# Fitting a minibinder to the aromatic surface and strand edge of a DUF3168 protein

The site on this target, a DUF3168 domain-containing protein from Microbacteriaceae, posed a mixed chemical problem. Aromatic side chains lay alongside acidic groups, a glycine-rich loop and the edge of a β-strand. A binder had to cover the greasy parts while compensating any polar groups it took away from water.

The target sequence: MATGISEMTAQSTARAALVAAAKAALAGEEVDIGSGFRWPIASNDWVYATETDSDIDPTTIGPRRTLTERITLSLSIGSWRPGGDQEAENAAHDRAFELLGSIQNHVRKNDITLGGTVLWCLPGSSTSAGATAEGDSGEGRLTEIAATFVCEHRIATA

The starting 64-residue minibinder: QSILERIKAYLGEDGSPSIYSLIQVAKNYGVESLLEIERTDDTYDVTARRGDRTFRIRLRINRQ

All structures here were predicted, and the verdicts on binding were computed from them rather than measured. Each mutant was made from the working design, the best one up to that point, and compared with it.

In the starting complex, the binder's second helix lay across the target's aromatic surface, from Phe37 and Trp39 to Trp80. Its first helix helped cover one end of that surface, and its third strand paired with the target strand running from Gly130 to Glu134.

## The first helix and its flanking loops

I3M ranked about level with the starting design. In the binder's first helix, Ile3 rested against the target's Trp39, and methionine did the same. The indole ring seemed to accept either a branched or a flexible hydrophobic neighbor, and Ile3 stayed.

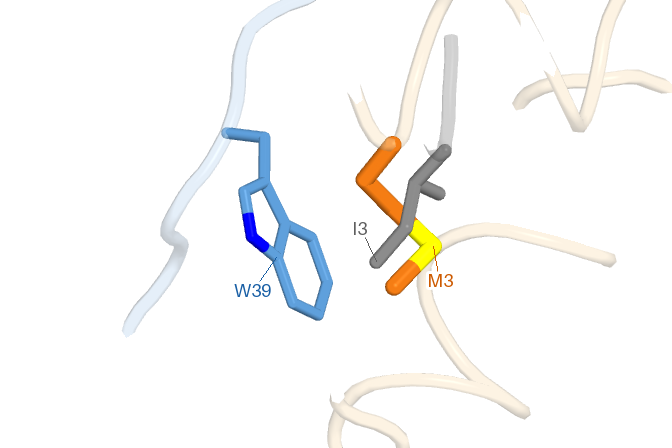
I3M beside target Trp39, with the old side chain in gray, the new one in orange and the target's residues in blue. Each close-up shows one of several predicted models, with close polar atoms joined by dashes; only those that persist from model to model count as bonds in the text.

Q1F left the computed likelihood of binding essentially unchanged. Neither glutamine nor phenylalanine at the binder's N-terminus held a lasting contact with the target. An added ring offers little unless it has a surface to lie against, and this one was not kept.

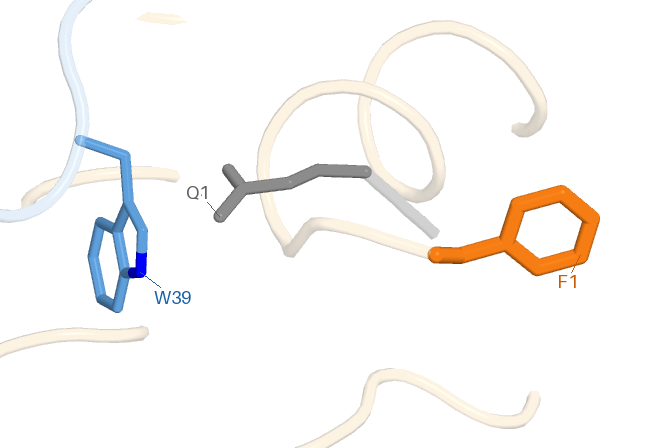
Q1F, shown with target Trp39.

D14E was computed to be neutral and was set aside. This binder loop position kept its charge and gained a methylene, but neither acid engaged the target consistently. Elsewhere, a hydrogen bond from binder Asn28 to target Trp80 disappeared at no evident cost.

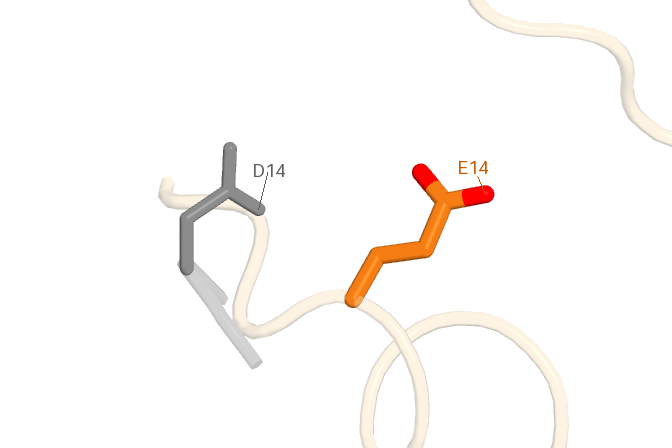
D14E, with the old binder laid onto the new pose and no target residue near enough to draw.

## The paired strand and the second helix

L59T made the binder far less likely to bind, by the model. Leu59, on the third strand, had leaned on target Ala133, whereas the threonine mutant could not be placed with confidence, so its contacts offered no explanation. The smaller, more polar side chain may have given poorer support to the strand or to the binder's own fold. Leucine was retained.

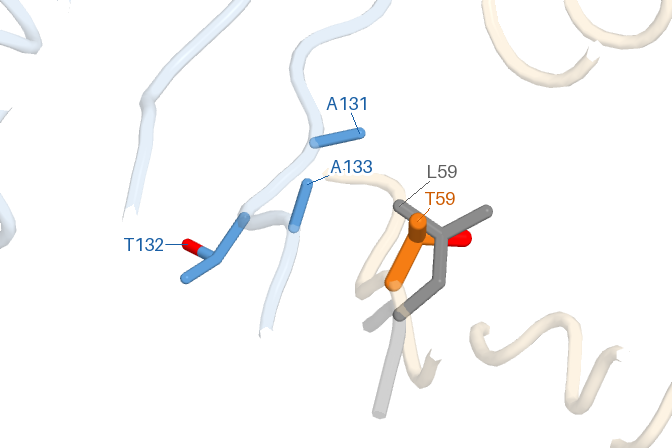
L59T alongside target Ala131, Thr132 and Ala133.

K27M ranked far lower than the working design. From the second helix, Lys27 had stretched along target Trp39, Ile41, Ala42 and Ser43 and hydrogen-bonded to Asn44. Methionine kept only the hydrophobic partners, Trp39 and Ile41, and the neighboring binder Asn28 also lost its bond to Asn44. Lysine probably suited this target loop because it combined a hydrocarbon stem for the greasy end with an amino group for the polar end.

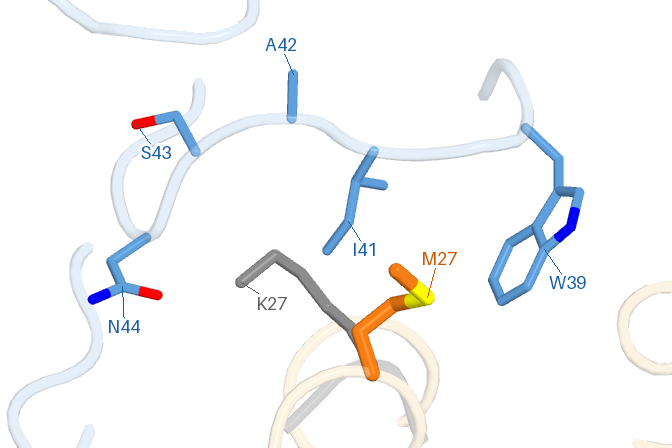
K27M against target Trp39, Ile41, Ala42, Ser43 and Asn44.

Y29W was computed to be strongly unfavorable. Binder Tyr29, also on the second helix, had nestled against target Trp80 and hydrogen-bonded to the backbone of Ala133, Gly135 and Gly138. Tryptophan occupied much the same place but made none of those bonds. The salt bridge from binder Arg50 to target Asp136 went too, as did the bond from binder Asn28 to target Asn44. A hydroxyl can both donate and accept hydrogen bonds, and the bulkier indole apparently could not stand in for it.

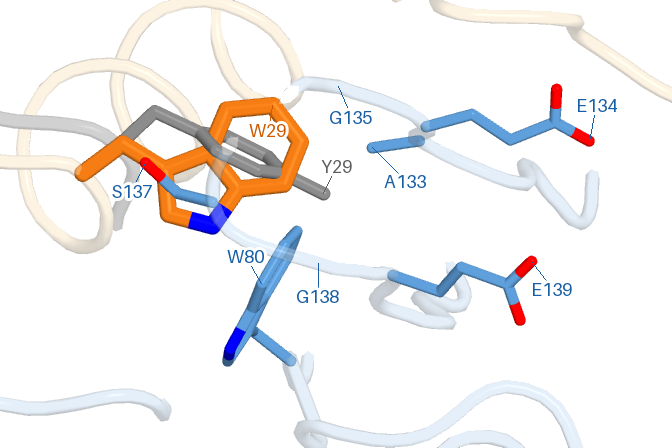
Y29W among target Trp80, Ala133 to Gly135 and Ser137 to Glu139.

R60T made no appreciable difference to the ranking. Binder Arg60 had paired with target Thr132 through main-chain atoms, and threonine preserved that hydrogen bond. Since threonine sits comfortably in strands and the contact needed no side chain, the tolerance made chemical sense. The working design kept arginine.

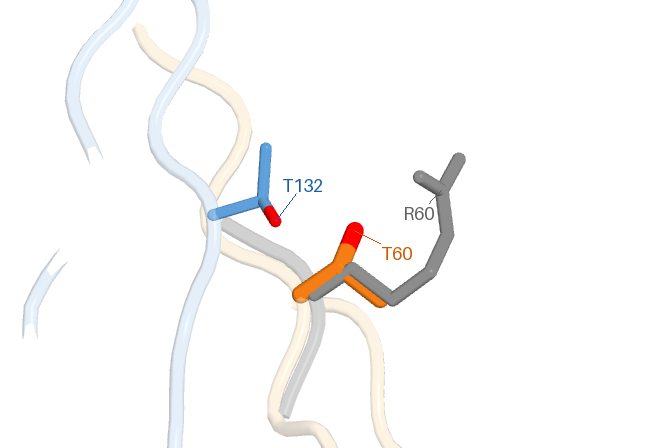
R60T opposite target Thr132.

With Q24G, the modelled likelihood of binding fell sharply. Gln24 had reached from the middle of the binder's second helix to target Ile41, Asn44 and Trp46, and hydrogen-bonded to the backbone of Ser43. Glycine only grazed Ile41 and Trp46. The lost packing, the lost bond and glycine's poor helix propensity could all have contributed, and this mutant did not separate them.

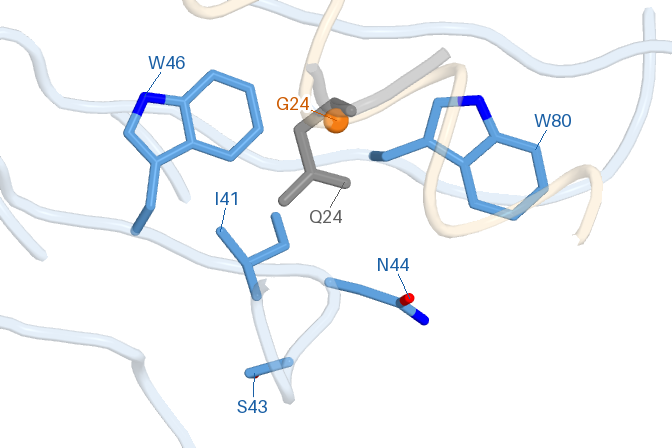
Q24G with target Ile41, Ser43, Asn44, Trp46 and Trp80.

S21F ranked higher and became the working design. Binder Ser21 had touched target Leu142 and hydrogen-bonded to Glu144. Phenylalanine gave up the bond but spread from the second helix over the target's sheet, meeting Trp46, Gly130, Ala131, Leu142, Thr143 and Glu144. Glycine and alanine leave room above a sheet, and the ring plausibly filled space that serine could not.

The surroundings adjusted as well. Binder Tyr20 gained contact with target Trp46 and a bond to the Gly36 backbone, and binder Gln24 reached target Trp80. Meanwhile, binder Asn28 lost its bond to Trp80 and binder Leu59 parted from target Ala133, which suggested that leucine's value went beyond that contact.

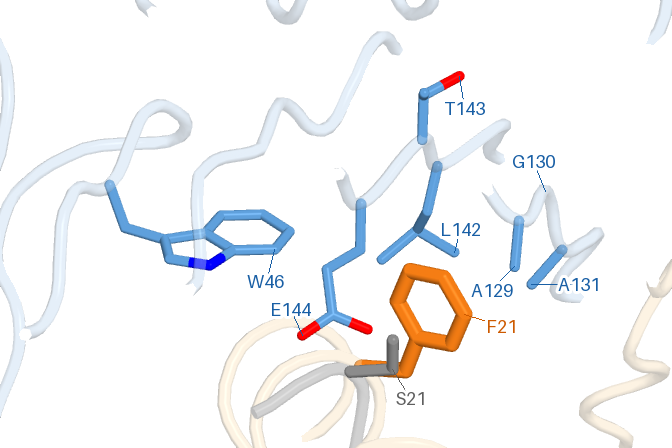
S21F over target Trp46, Ala129 to Ala131 and Leu142 to Glu144.

## The borders of the interface

N62Q, made with Phe21 in place, was about as likely to bind as its parent, by the model. Near the end of the binder's third strand, glutamine kept the main-chain hydrogen bond to target Gly130 but lost asparagine's snug fit against that residue. As at position 60, the backbone seemed to do the work, and the mutation was dropped.

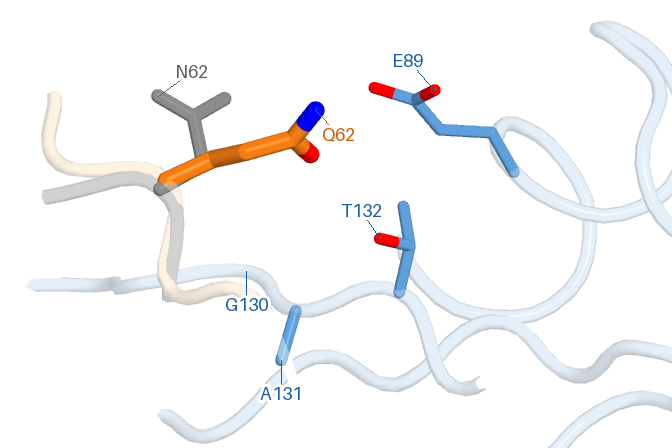
N62Q near target Glu89, Gly130, Ala131 and Thr132.

I19V neither raised nor lowered the ranking noticeably. Early in the binder's second helix, both isoleucine and valine lay against target Phe37. The extra carbon appeared dispensable while the ring remained covered, but removing it brought no gain, so Ile19 stayed.

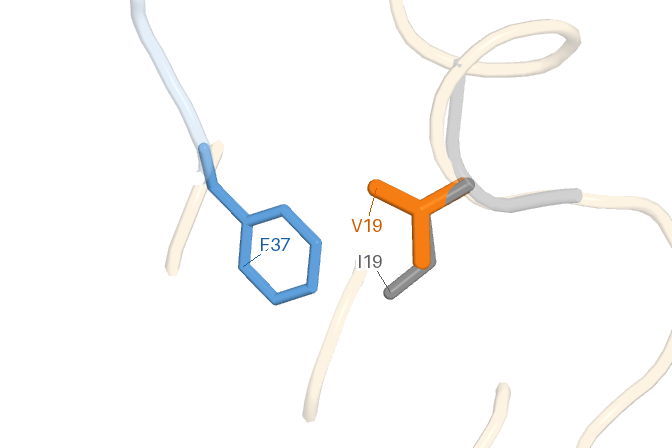
I19V next to target Phe37.

F55W was computed to be unfavorable. Phe55, on the binder's third strand, had sat against target Asp136, and tryptophan did likewise. Farther off, binder Tyr20 lost its bond to target Gly36, while binder Leu4 and Leu59 picked up target Trp39 and Ala133, respectively. These mixed changes did not explain the decline, though the larger ring may have fitted less comfortably beside the loop.

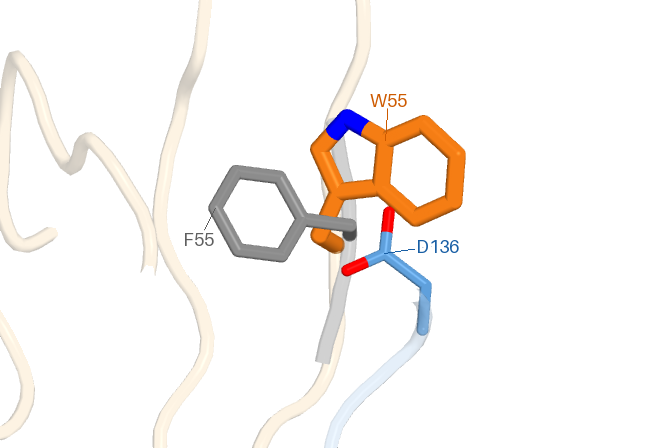
F55W beside target Asp136.

I57Y came out roughly even in rank and was not adopted. On the same binder strand, isoleucine and tyrosine each merely brushed target Glu134 and Gly135. Contacts along the second helix shuffled, with binder Val25 reaching target Trp80 and binder Ser18 losing its bond to target Glu144, but the phenol itself found no new partner.

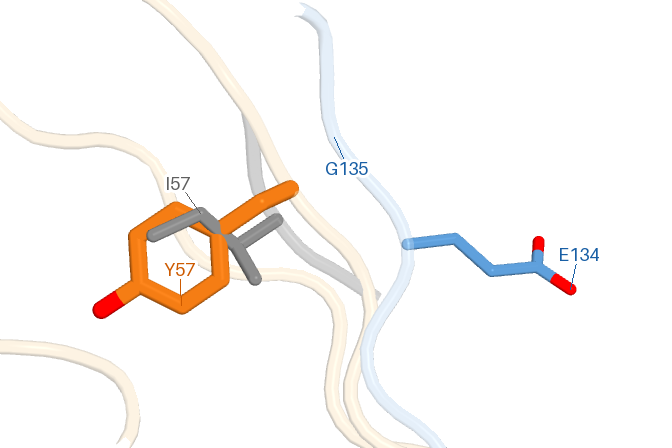
I57Y with target Glu134 and Gly135.

## The second helix across the aromatic surface

N28F left the binder less likely to bind, by the model. Binder Asn28 had hydrogen-bonded to target Asn44 while touching Trp80. Phenylalanine kept Trp80 and added target Pro82 and Gly138, but the bond was gone, and binder Lys27 slipped off target Ala42 and Ser43. A hydrophobic ring here seemed to disturb the fit along the adjoining polar loop by more than its new contacts repaid.

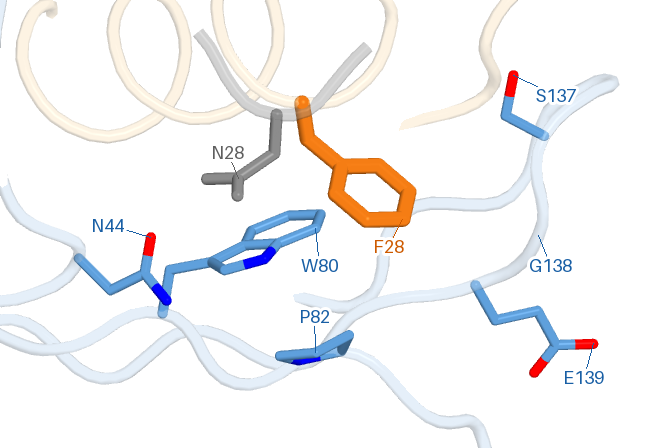
N28F among target Asn44, Trp80, Pro82 and Ser137 to Glu139.

Y20V was computed to be favorable, and it joined S21F in the working design. Binder Tyr20 had contacted target Phe37, Trp46, Tyr48, Thr50 and Ser76 and bonded to the Gly36 backbone. Valine retained the aromatic partners, gave up the others and touched target Glu144. Binder Ile23 also reached target Phe37, although binder Lys8 left that ring and Phe21 left target Trp46. The compact side chain may have let the helix seat better, but the contacts alone did not establish why it won.

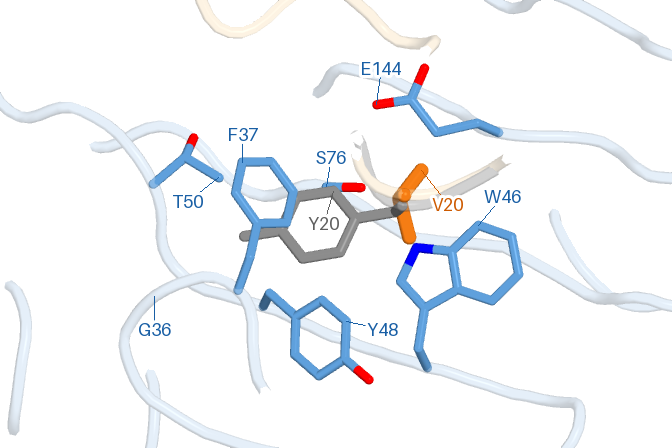
Y20V with target Gly36, Phe37, Trp46, Tyr48, Thr50, Ser76 and Glu144.

Y29L ranked lower than this new working design. Leucine still met target Trp80 and Gly138, and a backbone hydrogen bond formed to Ser137, but tyrosine's bonds to the target main chain were lost. Target Asp136 also lost both its salt bridge to binder Arg50 and its contact with binder Phe55. Together with Y29W, this suggested that tyrosine held the target loop in a shape that presented Asp136 to the binder's sheet.

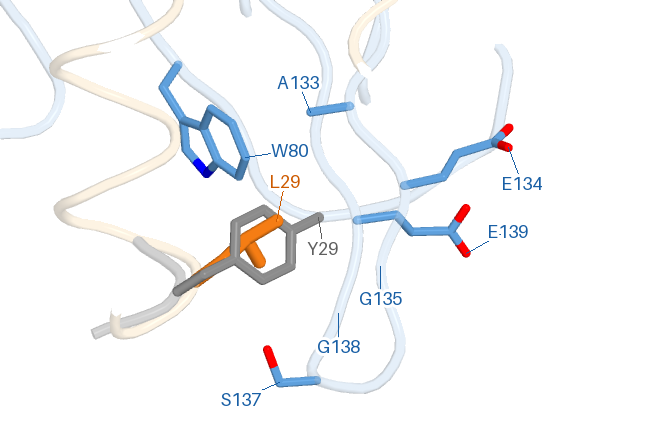
Y29L amid target Trp80, Ala133 to Gly135 and Ser137 to Glu139.

For N28I, the computed effect was severely unfavorable. Isoleucine stayed against target Trp80 but could not reproduce asparagine's bond to Asn44. The losses spread: binder Gln24 no longer bonded to target Ser43, and binder Val20 and Leu4 came away from target Tyr48 and Arg38, respectively. A nonpolar, β-branched residue at this spot may have shifted how the whole helix lay.

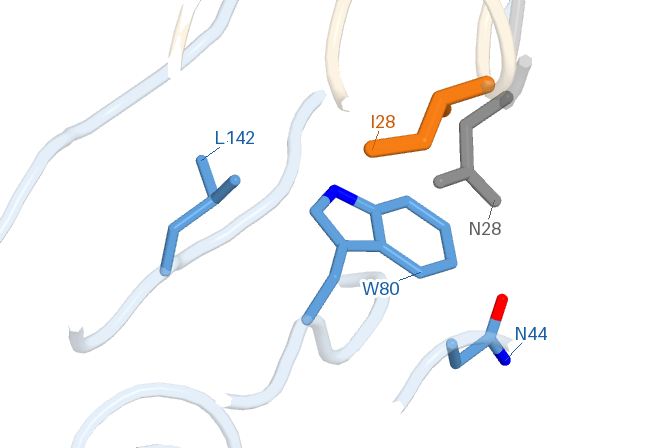
N28I with target Asn44, Trp80 and Leu142.

N28E ranked on a par with the working design, which kept asparagine. Glutamate touched target Trp80 and also lacked the bond to Asn44, so losing that bond could not alone account for the phenylalanine and isoleucine results. Binder Lys27 lost contact with target Ser43, while binder Phe21 regained target Trp46. The simplest inference from the whole series was that position 28 preferred a polar side chain, with or without that particular bond.

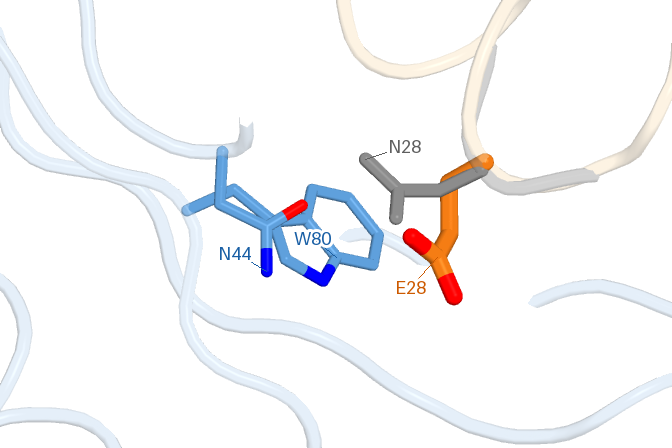
N28E beside target Asn44 and Trp80.

F21M was computed to be about neutral, and Phe21 was retained. Methionine covered target Gly130, Ala131 and Leu142 as the ring had, exchanging Thr143 and Glu144 for Ala129. The earlier gain over serine therefore probably reflected hydrophobic bulk on this patch of sheet, with no special need for aromaticity.

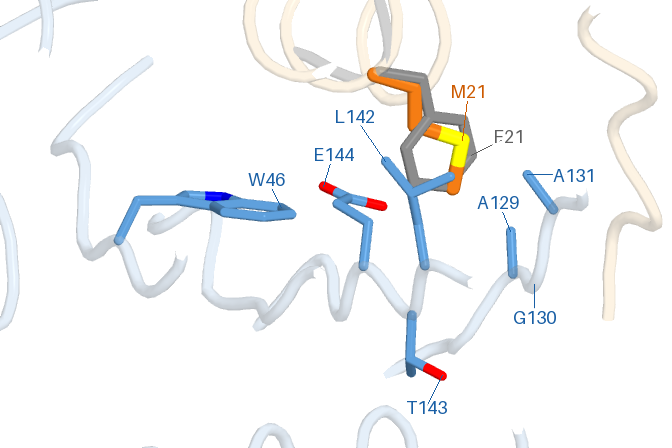
F21M over target Trp46, Ala129 to Ala131 and Leu142 to Glu144.

## The interface as a whole

The best design was Y20V+S21F, which ranked far higher than the start and had a confidently predicted interface.

Its sequence: QSILERIKAYLGEDGSPSIVFLIQVAKNYGVESLLEIERTDDTYDVTARRGDRTFRIRLRINRQ

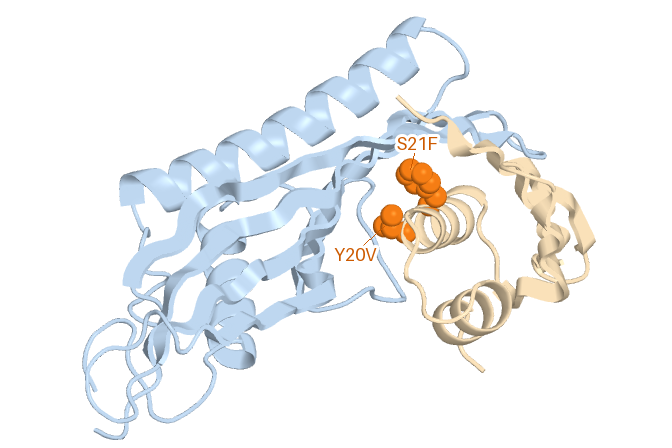
The final complex, with the target in pale blue, the binder in pale orange and the side chains that differ from the start as orange spheres.

The predictions favored a binder whose second helix carried most of the side-chain interface. They preferred compact valine to tyrosine at position 20, against target Phe37, Trp46 and Tyr48, at least with Phe21 next door. Position 21 called for a sizeable hydrophobe, phenylalanine or methionine, over target Gly130, Ala131 and Leu142. Farther along, the favored binder residues combined packing with polar chemistry: Gln24 and Lys27 at the target loop around Ser43 and Asn44, asparagine or glutamate at 28, and Tyr29 bonding to the target backbone beside Trp80.

Around that helix, the preferred design kept hydrophobic cover on target Phe37 and Trp39 and paired the backbone of binder residues 58, 60 and 62 with the target's strand edge. It met target Asp136 with binder Arg50, Arg53 and Phe55. The substitutions tried at binder positions 1, 3, 14, 19, 57, 60 and 62 mattered little. The changes to avoid, by the model, were glycine at 24, methionine at 27, bulky hydrophobes at 28, tryptophan or leucine at 29, tryptophan at 55 and threonine at 59.